Side-chain choices for a minibinder against a PucR helix-turn-helix domain

How can a small protein grip a surface where nonpolar side chains lie among charges, and where helices give way to loops? Covering nonpolar groups is generally favorable, but polar groups that lose their water need new partners. This is the problem posed by a site on a PucR C-terminal helix-turn-helix domain-containing protein from Frankiaceae. All structures here are computed, and every outcome is inferred from them rather than measured.

Target sequence: MTTEAFDVPTLTGQLRAALRHGVRAASLAAHSSDLIDLLTAGNPGTRDERAIVAEQIIRTATEPLGPDIGPAMRIMLGLEPGTWHTRIETRRNRAATLLGIEPGTFRRRSHEAAYLRDIAWEIWQTRRNPA

Starting binder sequence: MTEEVKFVLKYFIEFFHKTIAHAKKNNPQMVEKLFSVLESNLKIFGKVGLSEEEQKQIMKDMREELS

Structure prediction before any mutation:
């Protein structure tokens, strides 16, 4: 960690920015250097190596969201098969369908943005309370 | 597997091959972590037609090629 504090709002914003290209390691390495740095501060390695670690950190943080929201957010983040070359709007529609809600409902702050914050919170808690 | 999935898998394998090869020379403590992540990600391709046998073969080939 290169700063005094790792904060949830900053990570949430970086996750939101990454939705456009997804958070697969190759996409992170190409488009999301700041997110990689935030997630892997203090880890040695090249950007590609750290991108692989960053993707795994994000994927793992989706698991506590449960059997419906977890997969929906993995779709949004481009981590699920079939989402790797799809536009963000297509991924949003698929996530909404999986949750049984309208895509416009999914875009509201109470869904997509809140779930991104929950992922960021899981990452933050893991950093503060390691096993 | 669809053509999109085949393309993504090929790119994915090449990315890991390059990254692990570099790590083996320059960051050897990361190598087993990288293989572990590769294996976990190959299981995800199982959802779209990459059989467990094919997954194991890819891991075997990658380990042998980079050994």
């Amino acid at each position: 960690m290169t700063t005094e504090a790792f904060d949830v709002p900053t990570l949430t914003g970086q996750l939101r920015a990454a939705l456009r290209h997804g958070v697969r390691a190759a996409s992170l390495a190409a488009h999301s250097s700041d997110l990689i740095d935030l997630l892997t501060a203090g880890n040695p390695g090249t950007r590609d190596e750290r991108a692989i670690v960053a993707e795994q950190i994000i994927r793992t943080a989706t698991e506590p969201l449960g059997p419906d929201i977890g997969p929906a957010m993995r779709i949004m983040l481009g981590l699920e098969p079939g989402t790797w070359h799809t536009r963000i709007e297509t991924r949003r529609n698929r996530a909404a369908t999986l949750l049984g809600i309208e895509p416009g409902t999914f875009r509201r702050r109470s869904h997509e943005a809140a779930y991104l914050r929950d992922i960021a919170w899981e990452i933050w808690q893991t950093r503060r309370n390691p096993a | 597997m669809t053509e999109e999935v085949k393309f993504v898998l090929k790119y994915f394998i090449e990315f890991f091959h390059k990254t692990i090869a570099h790590a083996k020379k320059n960051n050897p403590q990361m190598v087993e972590k990288l293989f572990s992540v590769l294996e976990s990600n190959l299981k995800i391709f199982g959802k779209v037609g990459l059989s467990e046998e094919e997954q194991k073969q890819i891991m075997k080939d990658m380990r042998e090629e980079l050994s």

The binder has 67 residues and meets the target mainly through its first two helices. The site includes target helix residues A25, A26, D48, E49, I52 and R59, and a target loop running from E80 to T86. Each trial makes one change to the parent sequence, meaning the best design so far, and is judged against it.

Problem 1. In helix 1, binder F15 rests against target A25, A26, D48 and I52. What happens with F15M?

Solution. The result is a large predicted loss, and the parent sequence stays. The variant cannot be placed reliably on the target, so its contacts are unknown. Methionine is nonpolar, but its flexible chain probably substitutes poorly for a broad, rigid ring.

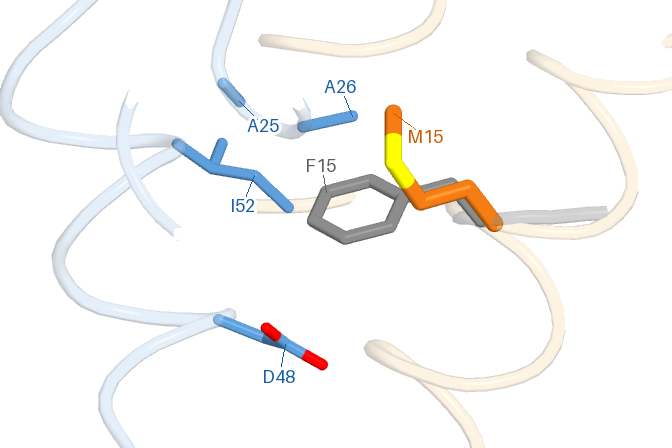
F15M is laid onto the parent's pose, with the old side chain gray, the new one orange, and target A25, A26, D48 and I52 blue. These views use one predicted model apiece and draw its polar contacts as dashes; some don't hold up in repeat predictions, and the text doesn't count them.

Problem 2. F15L puts a branched aliphatic side chain where the ring meets target A25, A26, D48 and I52. How does it fare?

Solution. It gives a predicted loss and is dropped. No dependable binding arrangement emerges. Leucine likely covers this patch less fully than phenylalanine, though there are no contacts to explain why it costs less than methionine.

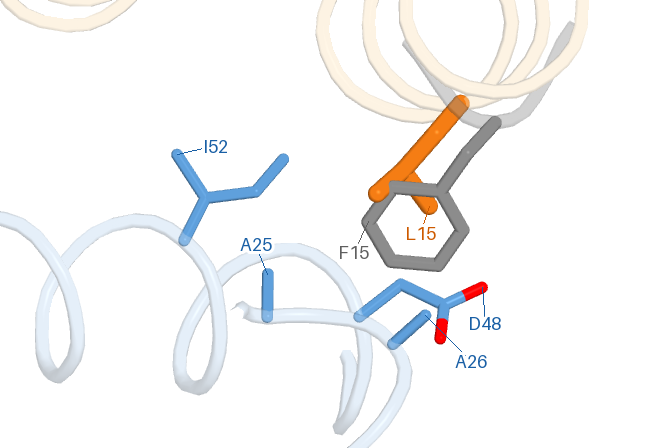
F15L is shown with target A25, A26, D48 and I52.

Problem 3. Among the target residues touching binder F15 is the acidic D48. What does the positive charge of F15R do?

Solution. A large predicted loss follows, so F15 stays. The variant's position on the target is uncertain. Any attraction to D48 probably fails to repay the cost of bringing a charge against the target's alanines and I52.

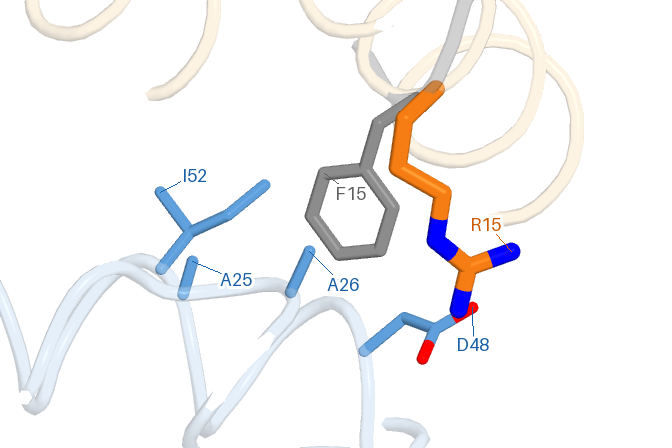
F15R is laid onto the parent's pose beside target A25, A26, D48 and I52.

Problem 4. Binder F12, also in helix 1, makes no consistent contact with the target. What is the effect of F12T?

Solution. This is a large predicted gain, and F12T enters the parent sequence. T12 hydrogen-bonds to R24 in a target loop, and binder L34 picks up contact with target E49. The likely benefit is that a small hydroxyl-bearing side chain offers the arginine a polar partner where the ring offers little.

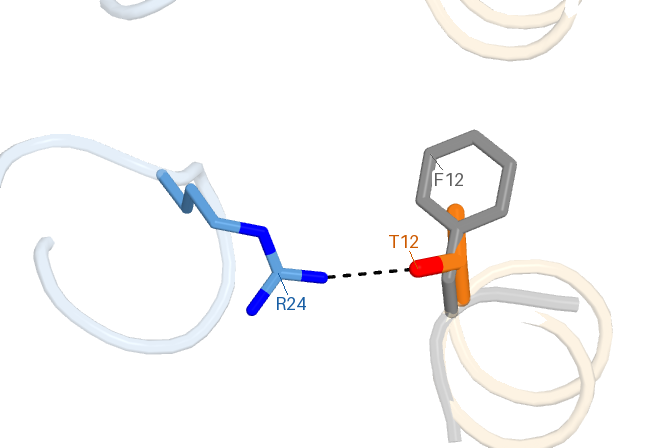
F12T is shown with target R24.

Problem 5. With T12 in place, binder F15 still lies against target A25, A26, D48 and I52. How does F15V compare?

Solution. Valine brings a large predicted loss and is not kept. The modelled complex is too uncertain to read. Valine is short and favors helices only weakly, so lost reach and a less stable helix may both contribute.

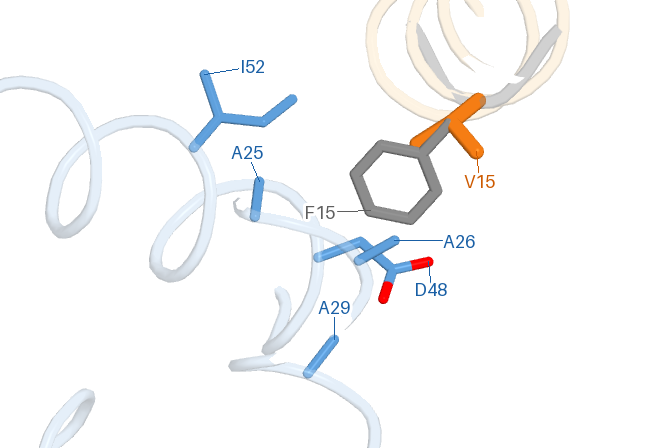
F15V is laid onto the parent's pose beside target A25, A26, A29, D48 and I52.

Problem 6. In helix 2, binder I44 leans on target R59 and P81. What follows from I44A?

Solution. The predicted loss is large, and I44 is retained. Alanine only grazes those two residues. Binder F45 shifts from target W84 to P81, while binder Y11 gains contact with W84. Binder K47 leaves P81 and comes near target R74, another positive charge. Isoleucine's bulk seems to keep helix 2 seated against the loop.

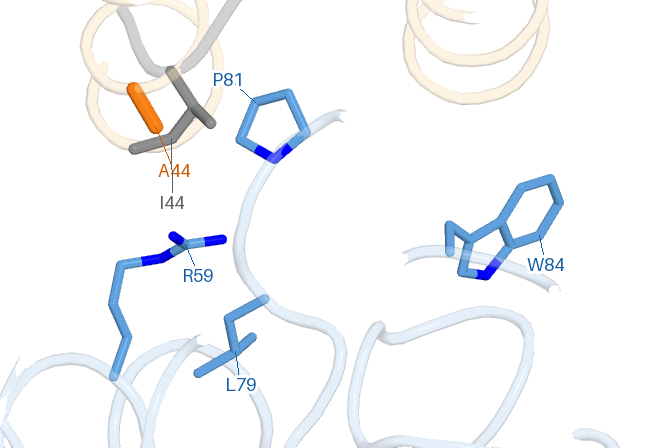
I44A is shown with target R59, L79, P81 and W84.

Problem 7. Binder F45, in helix 2, touches target W84. F45Y adds a hydroxyl to its ring. What is the result?

Solution. The change is set aside after a large predicted loss. With no trustworthy placement of the variant, contacts cannot supply a reason. The hydroxyl may be crowded, or buried without a hydrogen-bond partner.

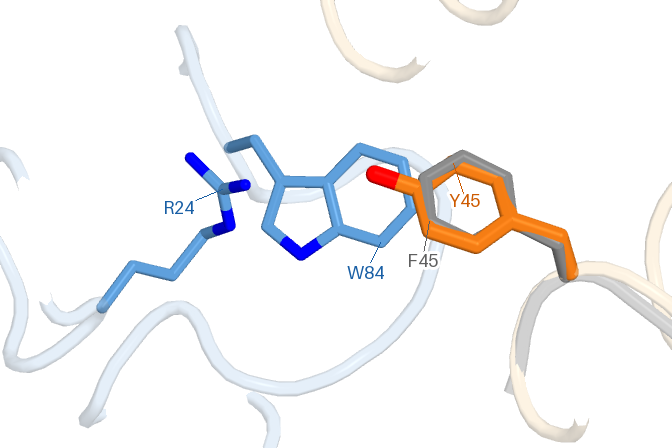
F45Y is shown with target R24 and W84.

Problem 8. Binder V8, in helix 1, sits against target W84. What happens when V8E makes this side chain longer and acidic?

Solution. A large predicted gain results, and V8E joins F12T in the parent sequence. E8 hydrogen-bonds to the backbone of target G82, T83 and W84 while lying against G82 and W84. Binder Y11 gains contact with target W84 and H85, binder F45 moves from W84 to P81, and binder L34 loses target E49. Loops often leave backbone NH groups available, and a carboxylate that accepts their hydrogen bonds plausibly anchors this end of the helix.

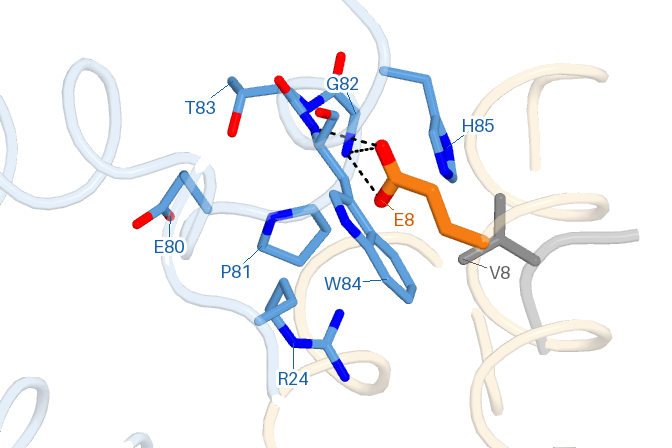
V8E is shown with target R24 and residues E80 through H85.

Problem 9. Binder V5, early in helix 1, only brushes target P81 and G82. How does V5Y fare?

Solution. The outcome is a predicted loss, so V5 remains. Tyrosine does settle against P81 and G82, but binder Y11 loses target H85, and binder K47 approaches the like-charged target R74. The larger ring may buy its contact by disturbing the fit nearby.

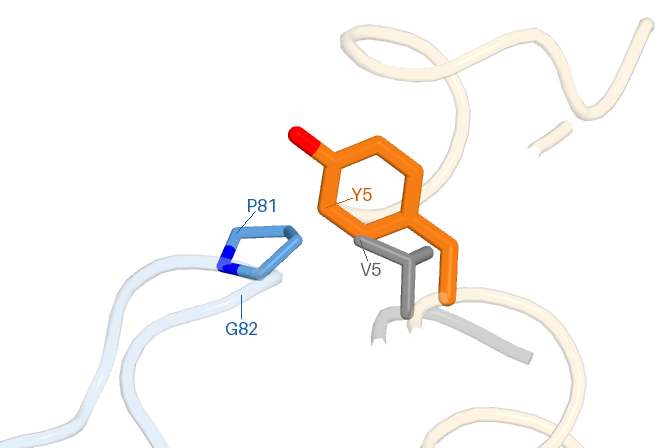
V5Y is shown with target P81 and G82.

Problem 10. Binder E8 hydrogen-bonds to the backbone of target G82, T83 and W84. What does E8T, a shorter and neutral polar choice, do?

Solution. It produces a large predicted loss, and E8 stays. T8 touches W84 and hydrogen-bonds to target H85, but the bonds to the G82 to W84 backbone disappear. Binder Y11 loses W84 and H85, and binder N41 loses a hydrogen bond to target R24. New contacts from binder E4, V37 and F45 to target H85, Q56 and W84, respectively, do not compensate. Like valine, threonine probably lacks the reach and charge that suit this loop.

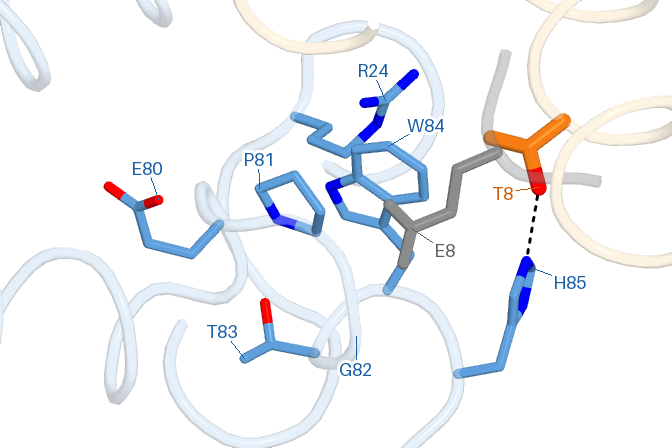
E8T is shown with target R24 and residues E80 through H85.

Problem 11. In the current parent sequence, binder F15 contacts target A29 as well as A25, A26, D48 and I52. What comes of F15S?

Solution. Serine is rejected with a large predicted loss. It holds no lasting target contact, and both the hydrogen bond from binder T12 to target R24 and the salt bridge from binder K18 to target D48 vanish. Binder E4 gains contact with target G82, and binder V5 and E8 with P81. Without the ring's support, helix 1 may tip toward the loop.

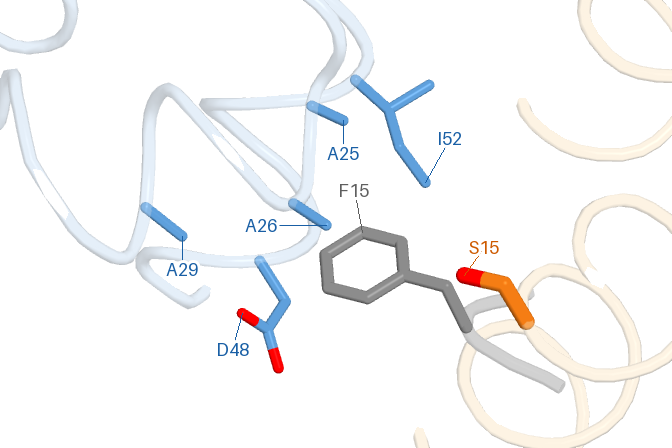
F15S is shown with target A25, A26, A29, D48 and I52.

Problem 12. F15V is now tried with E8 present, replacing the ring that spans target A25, A26, A29, D48 and I52. What is the outcome in this setting?

Solution. Again the predicted loss is large, and F15 stays. Valine scarcely reaches I52. Binder K18 loses its salt bridge to D48 and binder Y11 loses target H85, although binder V5 gains target P81. The hold on the loop apparently cannot make up for uncovering the helical patch.

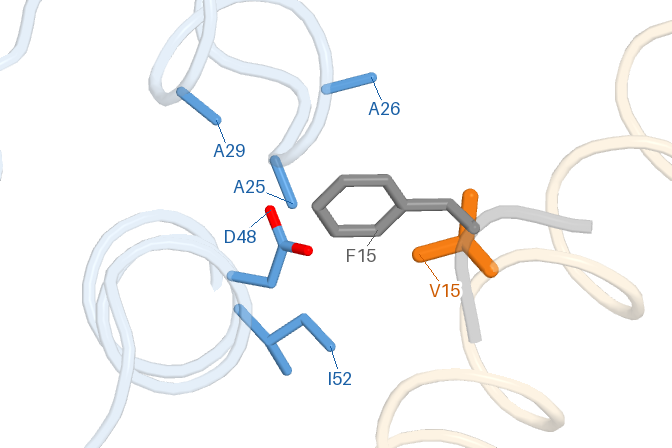
F15V is shown with target A25, A26, A29, D48 and I52.

Problem 13. Binder E4, in helix 1, has only glancing contact with target G82 and T86. What does reversing its charge with E4K do?

Solution. Predicted binding is about the same, and the parent sequence keeps E4. Lysine lies more closely against G82 and T86. Neither is charged, which may explain why the sign of the charge matters little here.

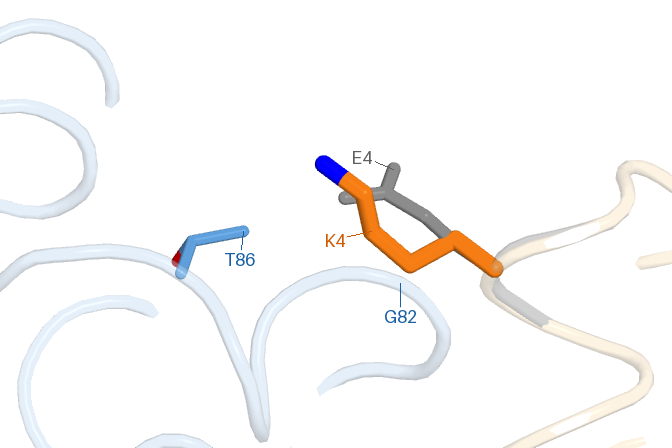
E4K is shown with target G82 and T86.

Problem 14. Binder K18, in helix 1, forms a salt bridge with target D48. How does K18Y compare?

Solution. There is no clear predicted gain or loss, so K18 remains. Tyrosine makes only faint contact with D48. The salt bridge seems to contribute little overall, as is common when water competes for both charges.

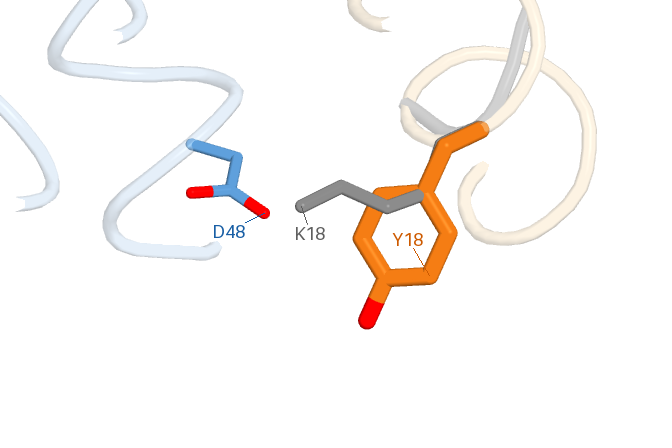
K18Y is shown with target D48.

Problem 15. F15I offers a strongly hydrophobic side chain in place of the ring touching target A25, A26, A29, D48 and I52. What happens?

Solution. A large predicted loss leaves the parent sequence as it is. Isoleucine keeps no consistent target contact. Binder V5 and E8 gain contact with target P81, while binder Y11 loses target H85. Together with the other replacements here, this suggests that the ring's shape and reach matter beyond hydrophobicity alone.

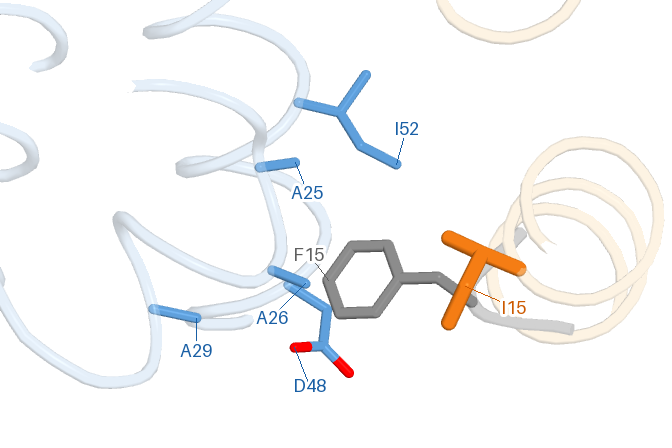
F15I is shown with target A25, A26, A29, D48 and I52.

Problem 16. Binder V37, in helix 2, touches target I52. What is the effect of lengthening it with V37M?

Solution. The prediction is essentially level, and V37 is kept. Methionine retains I52 and extends to target V53 and Q56. The cost of ordering a flexible chain may offset the added contact.

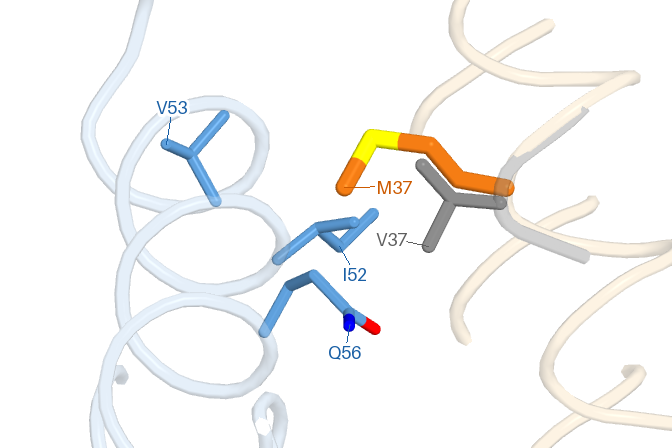
V37M is shown with target I52, V53 and Q56.

Problem 17. Binder F16, in helix 1, also rests on target I52. How does the larger ring system of F16W fare?

Solution. Predicted binding hardly moves, and the change is not carried forward. Tryptophan touches target A25 as well as I52. There appears to be room for it, but the contacts do not explain why the added coverage brings no benefit.

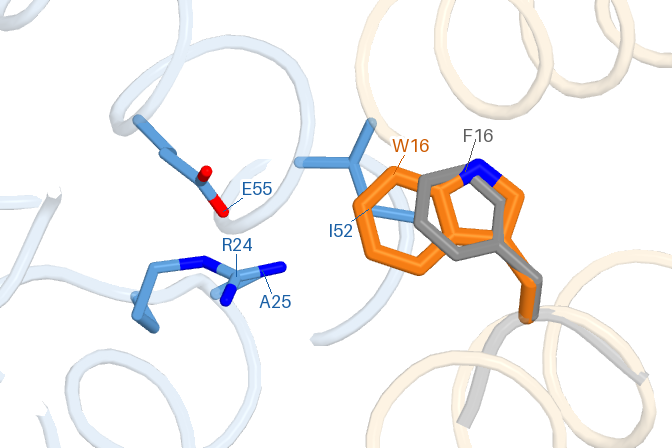
F16W is shown with target R24, A25, I52 and E55.

Problem 18. Binder F7, in helix 1, lies against target H85. What follows when F7E exchanges the ring for a carboxylate?

Solution. The two designs are predicted to bind about equally, and F7 stays. Glutamate makes no persistent target contact, so the ring's contact with H85 is probably dispensable.

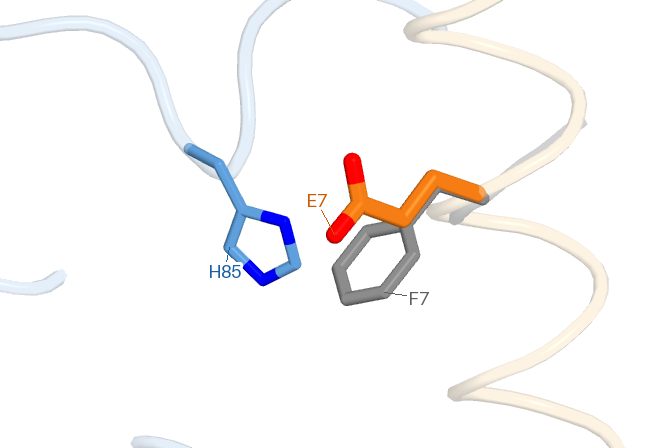
F7E is shown with target H85.

The best design overall carries V8E and F12T. It shows a large predicted gain over the start, and its interface is modelled with confidence.

Final binder sequence: MTEEVKFELKYTIEFFHKTIAHAKKNNPQMVEKLFSVLESNLKIFGKVGLSEEEQKQIMKDMREELS

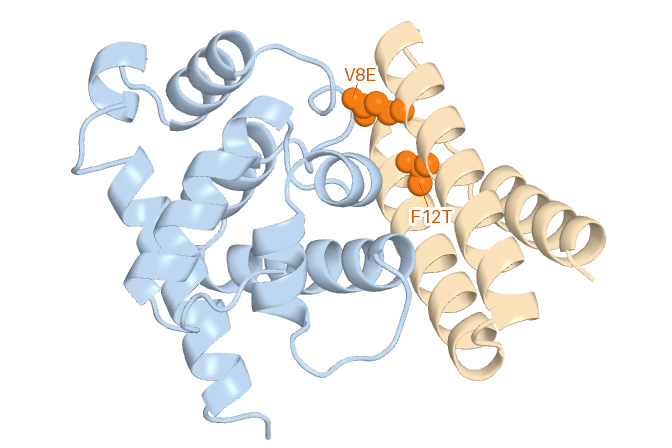
The whole final complex is shown with the target pale blue, the binder pale orange, and the side chains from V8E and F12T as orange spheres.

Against the target's helices, the predictions favor phenylalanine at binder position 15, spread across target A25, A26, A29, D48 and I52. Binder F16, T19, L34 and V37 add to the packing around I52. Against the target's loops, they favor well-placed polar groups: glutamate at position 8 for the backbone of target G82, T83 and W84, and threonine at position 12 for target R24. On helix 2, they favor the nonpolar bulk of I44 against target R59 and P81, with phenylalanine beside it at position 45.

Binder positions 4, 7, 16, 18 and 37 each tolerate the one alternative tried, so adding or removing a contact need not alter predicted binding. The choices to avoid, according to the predictions, are aliphatic, small polar or positively charged side chains at position 15, short branched ones at 8, phenylalanine at 12, alanine at 44, and tyrosine at 5 or 45.